User: The target is the enamine deaminase RidA.

Target sequence: MTISRSNPEGLHATPGYHHVTVVPAGRTAYLAGQCPLDPSGDLVGAGDLVLQVDQVVANTLVTLRSVGAGPEHVVRTVIYVASADRSALVSAWQRLTASPLSAAFSTASTLVGVAQLGYPGQLVELDVTAVLPD

Starting minibinder: GKLSEEEFKEILENLKEQYGLSDAQLAALEKIVKEFLGPDSIEEAMEDPEFFERFIEYLKDSGLSKKDQYIADSLARTIVYKAKKKKEQ

In silico complex, binder last:
């Protein structure tokens, strides 16, 4: 079964994501929003967006591997950045797309600034959906 | 503060597990990070916002893949962060 990613004519150019991702029938994994917490539940990189992104990447990779999936199986992302500053959103995107999780961001993706995230000091959260390989 | 050998070892083992690294990959990354981030440099890195820009430029000439450059940078940032957290205790 093949995941299809496309950018139809008449839409703006993107910085790497695709406007449309089509997923055939199969098993789908909905990951909980991944937060920049270590295994003990402590925030990693307080005040440091880049280090928080790195922790979220690592946690997302662990979660994907737990169901036998990798970044290439990701079919939807939503990226939350707790900042009113658009440059923080750009920085988070750039760090994510340079990471070992980079293939995940070729899919249908949303990047949004929010006022707060759930854990104290949390600057970034990543919501990922993946299809499981056969 | 200064991280113990055990603390460095724990950071490295967590990195290996989280990124699925071989022992050879981990050793190569550790070597490059320690060349740039020696014991005296950790305290400098805590105080200098441009330190990691210099490290990224160093990594571009290292021969590492782009993904390994990312992991090396992440390791260096983790070491500095943990040292800073320990100093604040």
């Amino acid at each position: 079964m093949t995941i299809s990613r496309s950018n139809p004519e008449g839409l703006h150019a993107t910085p790497g994501y695709h406007h449309v991702t089509v997923v055939p029938a199969g098993r789908t994994a909905y990951l909980a929003g991944q937060c920049p917490l270590d295994p003990s539940g402590d925030l990693v990189g307080a005040g440091d967006l880049v280090l928080q992104v790195d922790q979220v990447v690592a946690n997302t990779l662990v979660t994907l591997r737990s169901v036998g999936a990798g970044p290439e199986h990701v079919v939807r992302t939503v990226i939350y950045v707790a900042s009113a500053d658009r440059s923080a959103l750009v920085s988070a995107w750039q760090r994510l797309t340079a990471s070992p999780l980079s293939a995940a961001f070729s899919t249908a993706s949303t990047l949004v600034g929010v006022a707060q995230l759930g854990y104290p000091g949390q600057l970034v959260e990543l919501d990922v959906t993946a299809v499981l390989p056969d | 503060g200064k991280l113990s050998e055990e603390e460095f070892k724990e950071i490295l083992e967590n990195l290996k597990e989280q990124y699925g690294l071989s022992d050879a990959q981990l050793a190569a990354l550790e070597k490059i990070v320690k060349e740039f981030l020696g014991p005296d440099s950790i305290e400098e890195a805590m105080e200098d916002p441009e330190f990691f820009e210099r490290f990224i430029e160093y990594l571009k000439d290292s021969g590492l893949s782009k993904k390994d450059q990312y992991i090396a940078d992440s390791l260096a940032r983790t070491i500095v962060y943990k040292a800073k957290k320990k100093k604040e205790q």

Advisor: Every structure and binding effect discussed here is inferred by computation, and none is measured.

User: The first candidate is Tyr70Arg + Arg77Tyr. Binder Tyr70 hydrogen-bonds to target Asp54 and packs against Asp54, Arg95, Ser99 and Pro100, while binder Arg77 rests on target Val50, near Arg95. Does the pair compromise binding relative to the starting sequence?

Advisor: Yes, predicted binding suffers severely, and no reliable bound arrangement emerges. Losing the broad Tyr70 ring is a plausible cause, but the two mutations cannot be separated here.

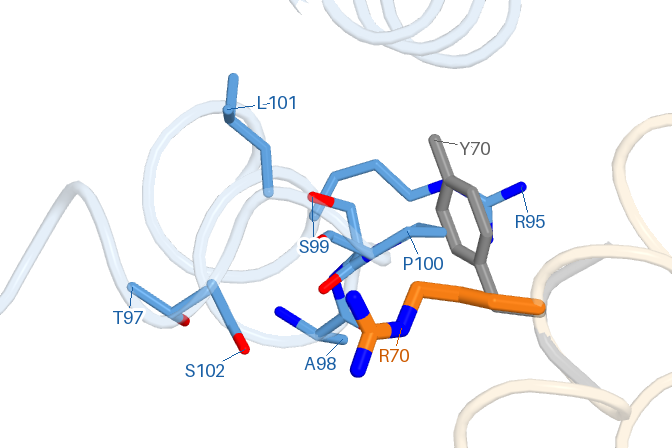
Tyr70Arg overlaid on the parent's pose near target Arg95, Ser99 and Pro100, with the old side chain gray, the new one orange and target residues blue. In every panel, a dashed line is a polar contact in that particular model; the text follows the consensus of the predictions, so the two can differ.

User: Next is Glu17Ser + Tyr70Gln + Arg77Tyr, which also alters a residue with a backbone hydrogen bond to target Arg65. Would it bind weaker or stronger than the parent sequence?

Advisor: Much weaker, most likely, and the model cannot place it with confidence. Glutamine can hydrogen-bond but lacks tyrosine's flat packing surface, which may be part of the problem.

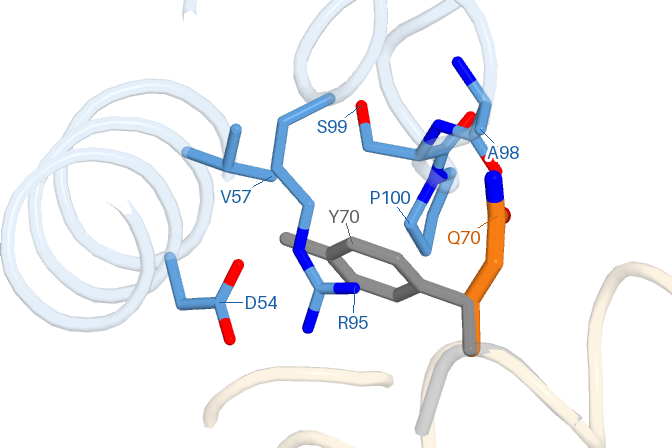
Tyr70Gln overlaid on the parent's pose, beside target Asp54, Arg95 and Pro100.

User: Lys67Phe + Arg77Thr replaces the binder's contacts with target Pro100 and Val50, respectively. Does it bring about stronger binding?

Advisor: No, predicted binding weakens sharply, with no dependable pose even though Tyr70 remains. Threonine may be too short to reach Val50, or phenylalanine may fit poorly.

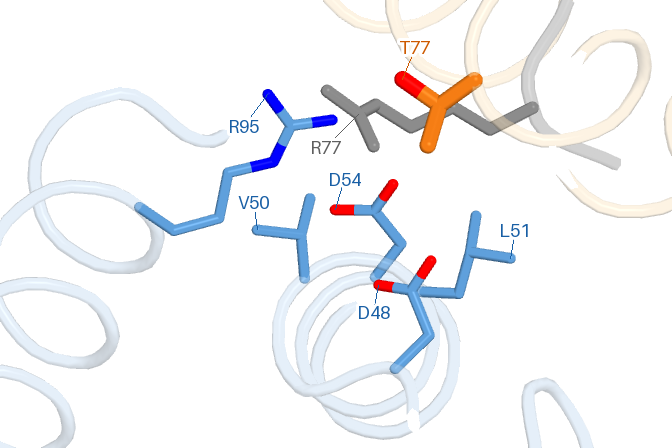
Arg77Thr near target Val50, Leu51 and Arg95.

User: In Lys9Glu + Ser74Asn, the lysine has no lasting target contact and the serine hydrogen-bonds to target Asp54. Is binding up, down or flat?

Advisor: Up, by prediction, so this becomes the parent sequence. Binder Asn74 keeps the bond to Asp54, Glu9 stays off the interface, and Lys67 loses its contact with target Pro100. The longer amide may meet the carboxylate more comfortably, though neither mutation is tested alone.

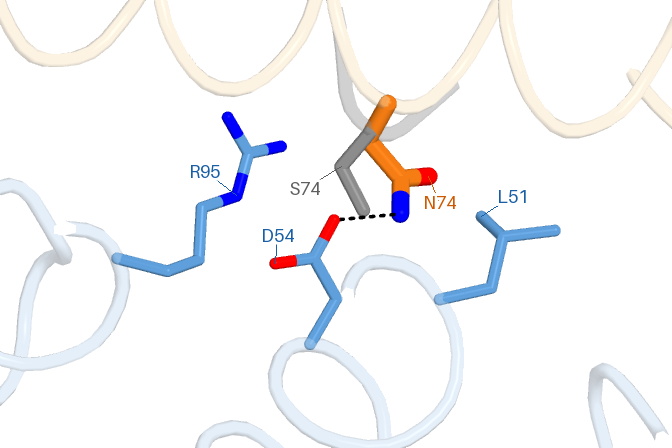
Ser74Asn beside target Leu51, Asp54 and Arg95.

User: Gln18Asn + Tyr70Asp + Asn74Trp changes a residue lying against target Ala58 and both hydrogen-bond partners of target Asp54. Would the complex be more or less stable?

Advisor: Far less stable in the prediction, which finds no convincing pose. Aspartate would bring negative charge toward Asp54, and tryptophan may crowd it. Either could contribute.

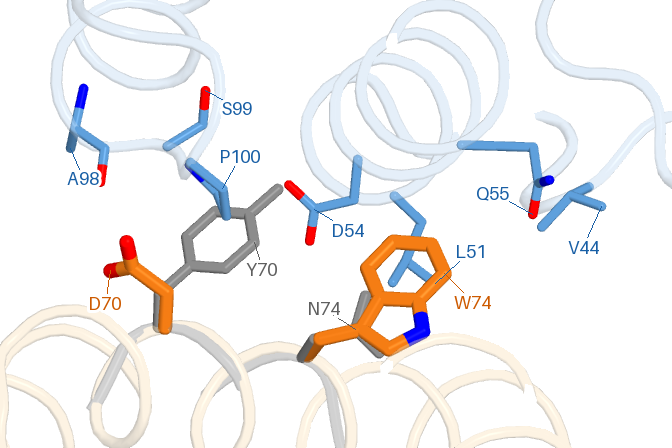
Asn74Trp and Tyr70Asp overlaid on the parent's pose, near target Leu51, Asp54 and Pro100.

User: Tyr70Glu alone replaces the ring that spans target Asp54, Arg95, Ser99 and Pro100. Does it leave binding intact?

Advisor: No, it badly impairs predicted binding, and the binder's position becomes uncertain. Changing this one residue is enough. Glutamate probably cannot replace the ring's packing, and it normally cannot donate a hydrogen bond to Asp54.

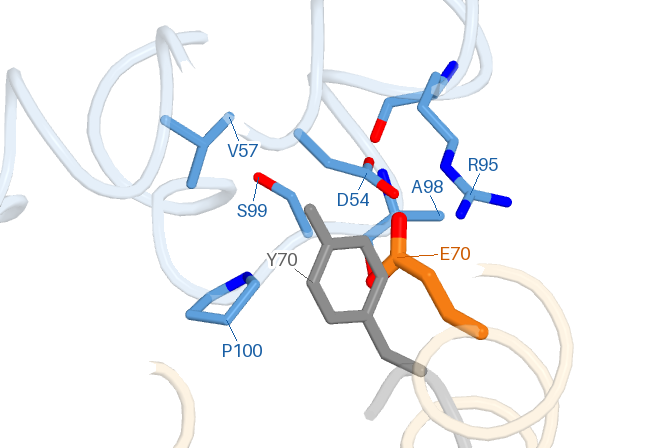
Tyr70Glu among target Asp54, Arg95, Ser99 and Pro100.

User: In the current parent sequence, Tyr81 packs against target Gly45, Asp48 and Leu51 and hydrogen-bonds to the Ala46 backbone. Does Tyr81His compromise binding?

Advisor: No, it is a predicted improvement and is carried forward. Histidine keeps those contacts, and binder Gln18 gains a hydrogen bond to target Gln55. A smaller polar ring may fit this loop better, letting the binder settle a little differently.

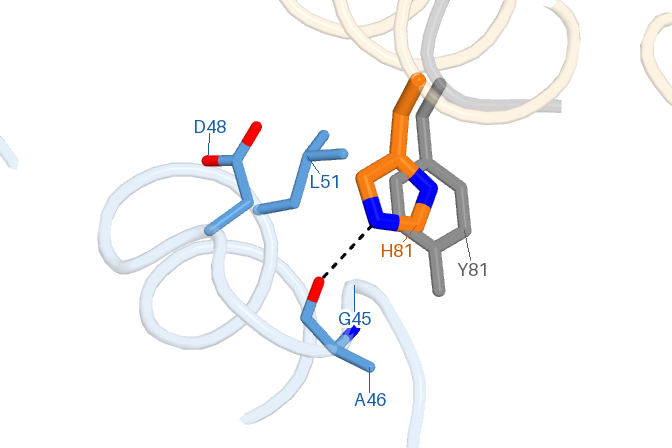
Tyr81His against target Gly45, Ala46, Asp48 and Leu51.

User: Now Gln18Ala + Asp73Gly + Arg77Lys. Gln18 contacts target Gln55 and Ala58, Asp73 forms a salt bridge with target Arg95, and Arg77 lies across target Val50 and Leu51. Weaker or stronger?

Advisor: Most likely far weaker, with no trustworthy pose. Alanine and glycine cannot make the old side-chain bonds, and glycine may loosen the binder's helix, but the individual costs are unknown.

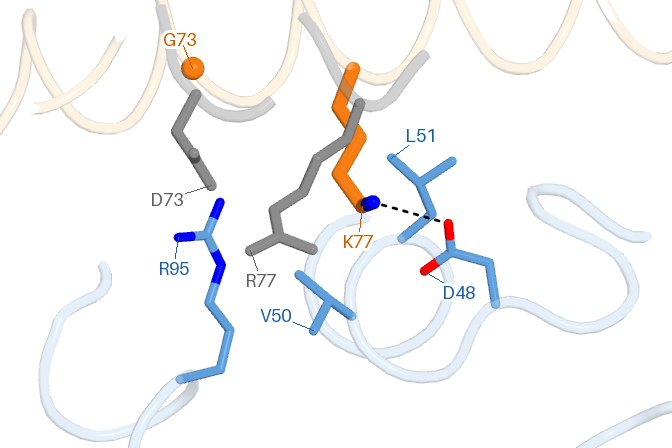
Arg77Lys and Asp73Gly near target Asp48, Val50, Leu51 and Arg95.

User: Gln18Asn + His81Asn alters the binder's contacts with target Gln55 and Ala58 and with the Gly45 to Leu51 stretch. Does stronger binding result?

Advisor: No, binding is predicted to weaken. Binder Asn18 still touches Ala58 but loses the Gln55 bond, and Asn81 retains only Leu51. Binder Asn74 picks up packing against target Asp54, apparently too little to offset the shorter side chains.

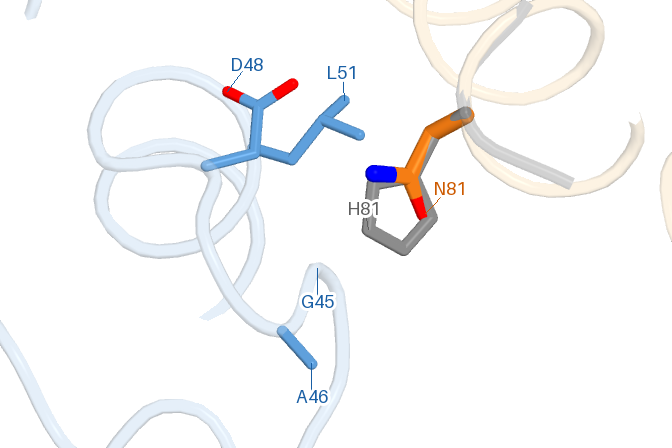
His81Asn beside target Gly45, Ala46, Asp48 and Leu51.

User: Tyr70Pro puts a different ring at the position contacting target Asp54, Arg95, Ser99 and Pro100. Up, down or flat?

Advisor: Steeply down, as modelled. Proline only grazes Arg95, and binder Gln18 loses target Gln55 and Ala58 as well. This ring is short, offers no hydrogen-bond donor and may distort the helix.

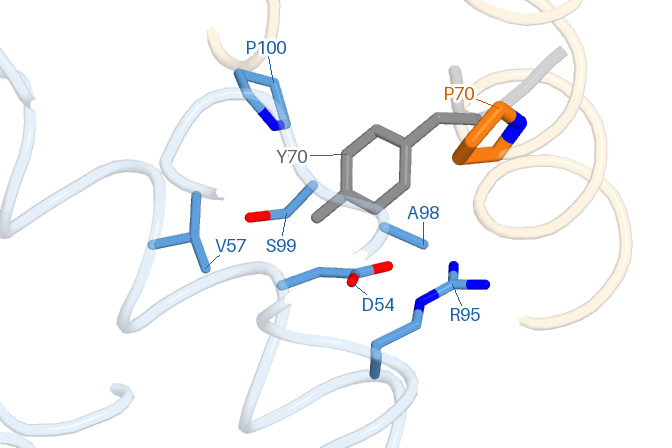
Tyr70Pro near target Asp54, Arg95 and Pro100.

User: In Phe8Tyr + Leu15Ile + Lys85Glu, the first two residues make no consistent target contact and Lys85 just brushes target Ala46. Is the complex more or less stable?

Advisor: About equally stable, by prediction, so the parent sequence stays. Binder Tyr8 and Ile15 remain off the interface and Glu85 still just brushes Ala46, which fits the lack of change.

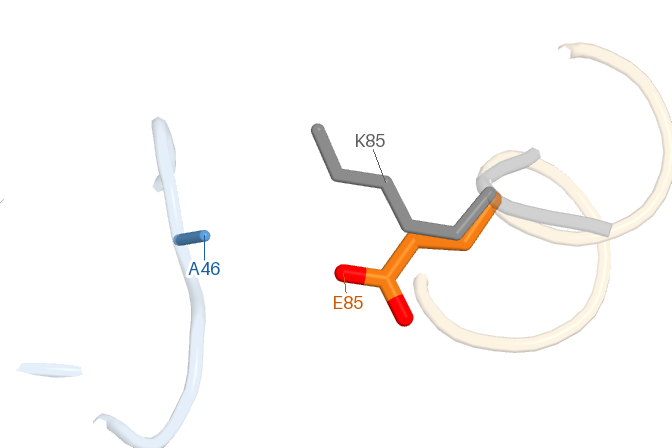
Lys85Glu near target Ala46.

User: Ala28Glu + Lys67Glu changes two residues that have no steady hold on the target in this parent. Does it leave binding intact?

Advisor: Yes, predicted binding is essentially untouched, and the pair is not adopted. Neither glutamate engages the target, so these positions seem to tolerate negative charge.

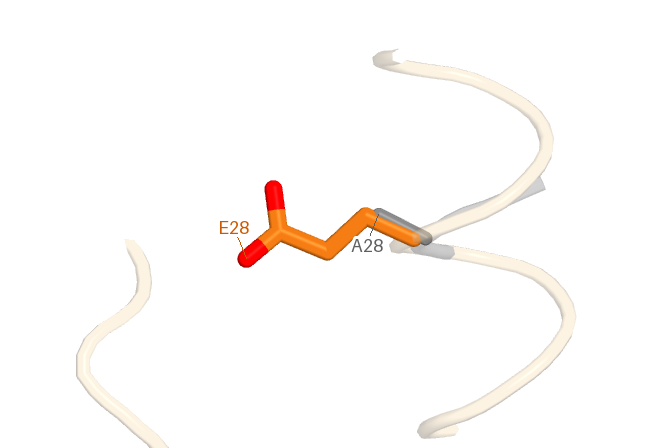
Ala28Glu, with no target residue close enough to draw.

User: Does Tyr70Arg by itself, replacing the tyrosine bonded to target Asp54 and packed toward Pro100, compromise binding?

Advisor: Yes, heavily, in a prediction that yields no credible pose. Arginine could in principle pair with Asp54, but it is flexible and would sit near target Arg95. With glutamate and proline also faring poorly, the common loss appears to be tyrosine's shape and hydroxyl group.

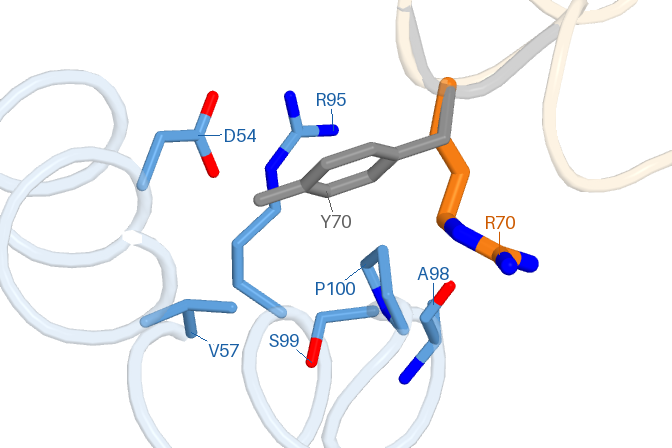
Tyr70Arg overlaid on the parent's pose, among target Asp54, Arg95 and Pro100.

User: His81Asn alone replaces the ring touching target Gly45, Ala46, Asp48 and Leu51. Weaker or stronger?

Advisor: Weaker, most likely. Asparagine keeps the Ala46 backbone bond and the Leu51 contact but loses Gly45 and Asp48, and binder Gln18 releases target Gln55. Since tyrosine and histidine both cover the loop, a ring's packing probably matters alongside the hydrogen bond.

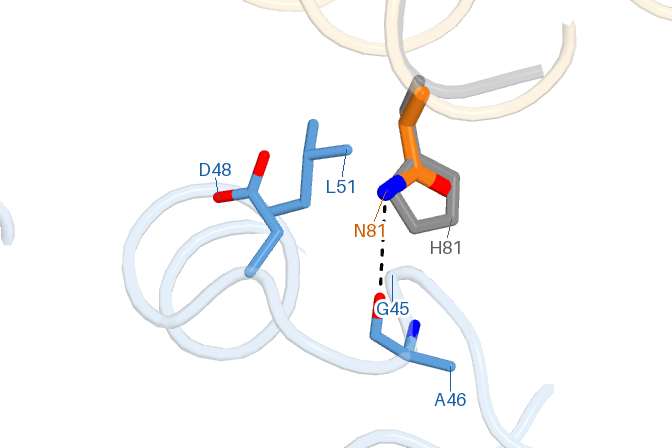
His81Asn next to target Gly45, Ala46, Asp48 and Leu51.

User: Consider Tyr19Arg + Asn74Phe + Lys85Arg. Tyr19 now only skims target Asp54, Asn74 hydrogen-bonds to it, and Lys85 lightly touches target Ala46. Does this strengthen binding?

Advisor: No, expected binding drops greatly, and no clear pose is found. Phenylalanine would put a bulky nonpolar group against Asp54. That echoes the candidate containing Asn74Trp, although both carry other mutations.

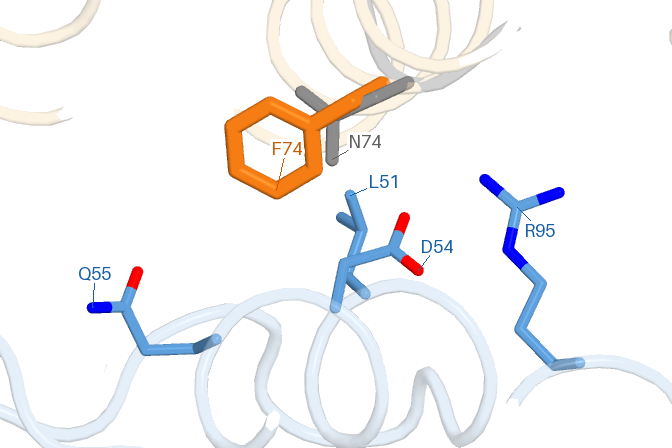
Asn74Phe near target Leu51, Asp54, Gln55 and Arg95.

User: Asp73Gln + Arg77Lys + His81Leu changes the salt bridge to target Arg95, the packing on Val50 and Leu51, and the contacts with the Gly45 to Asp48 loop. Up, down or flat?

Advisor: Far down, according to the model. Binder Gln73 hydrogen-bonds to Arg95, Tyr70 adds a backbone bond to it, and Lys77 keeps its packing while forming a salt bridge with Asp48. However, Leu81 touches only Gly45 and Leu51, and binder Gln18 loses target Gln55 and Ala58. The new bonds seem not to repay the lost ones.

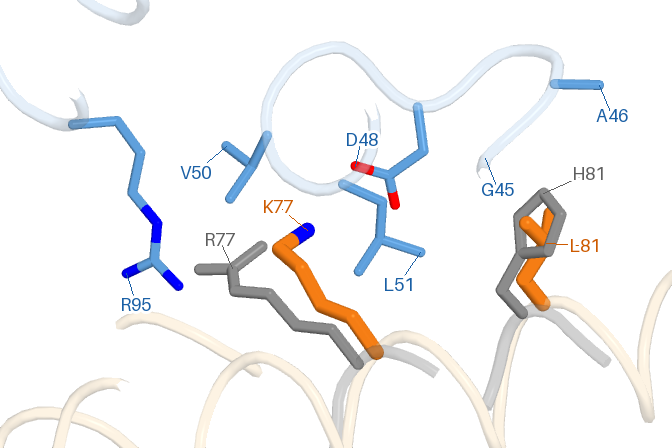
His81Leu and Arg77Lys near target Gly45, Ala46, Asp48, Val50 and Leu51.

User: In Arg77Val + Thr78Tyr, the arginine covers target Val50 and Leu51 close to the like-charged Arg95, and the threonine scarcely reaches Leu51. More or less stable?

Advisor: Much less stable, as computed, with no well-defined pose. Any relief from charge repulsion is apparently outweighed, perhaps because valine lacks reach or the added tyrosine crowds Leu51.

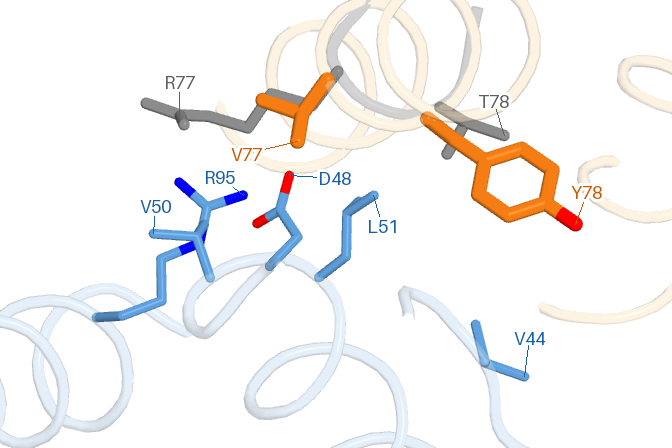
Arg77Val and Thr78Tyr overlaid on the parent's pose, near target Val50, Leu51 and Arg95.

User: In Ser4Thr + Asn14Lys + Lys85Glu, the serine and asparagine have no persistent target contact, and the lysine grazes target Ala46. Is binding left intact?

Advisor: Yes, and it is predicted to improve, so all three are kept. Binder Thr4 stays off the interface, Lys14 faintly touches target Asp38, and Glu85 still grazes Ala46. Attraction between Lys14 and Asp38 is possible, but such light contacts do not really explain the gain, and Lys85Glu also appears in a neutral candidate.

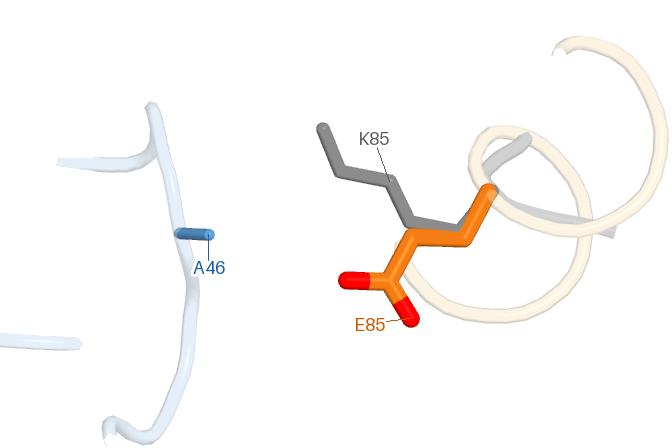
Lys85Glu beside target Ala46.

User: Which design is best overall, and what does this target want from a binder?

Advisor: The best combines Ser4Thr + Lys9Glu + Asn14Lys + Ser74Asn + Tyr81His + Lys85Glu. It is predicted to bind far better than the starting sequence, with a confidently modelled interface.

Final sequence: GKLTEEEFEEILEKLKEQYGLSDAQLAALEKIVKEFLGPDSIEEAMEDPEFFERFIEYLKDSGLSKKDQYIADNLARTIVHKAKEKKEQ

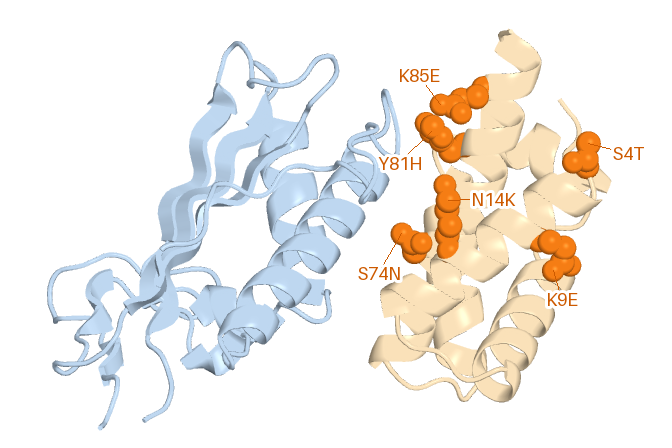
The final complex, with the target pale blue, the binder pale orange and side chains that differ from the start shown as orange spheres.

The predictions favor an interface carried mainly by one face of the binder's fifth helix. Position 70 has the clearest requirement: a tyrosine that hydrogen-bonds to target Asp54 and packs against Arg95, Ser99 and Pro100. Position 81 favors a polar ring that covers target Gly45, Asp48 and Leu51 and bonds to the Ala46 backbone, with histidine ahead of both tyrosine and asparagine.

Between them, the favored designs have an acidic Asp73 paired with target Arg95, a small polar Asn74 bonded to target Asp54, and a long Arg77 across target Val50 and Leu51. On the first helix, binder Gln18 adds contacts with target Gln55 and Ala58. These preferences are less certain, because none of these positions is mutated alone.

The predictions argue against replacing binder Tyr70 with a charged residue or proline, and against giving up the ring at 81. More tentatively, they disfavor bulky aromatics at 74 and any loss of Asp73 or Arg77. Peripheral binder positions such as 28, 67 and 85 accept glutamate and appear to leave the most room for variation.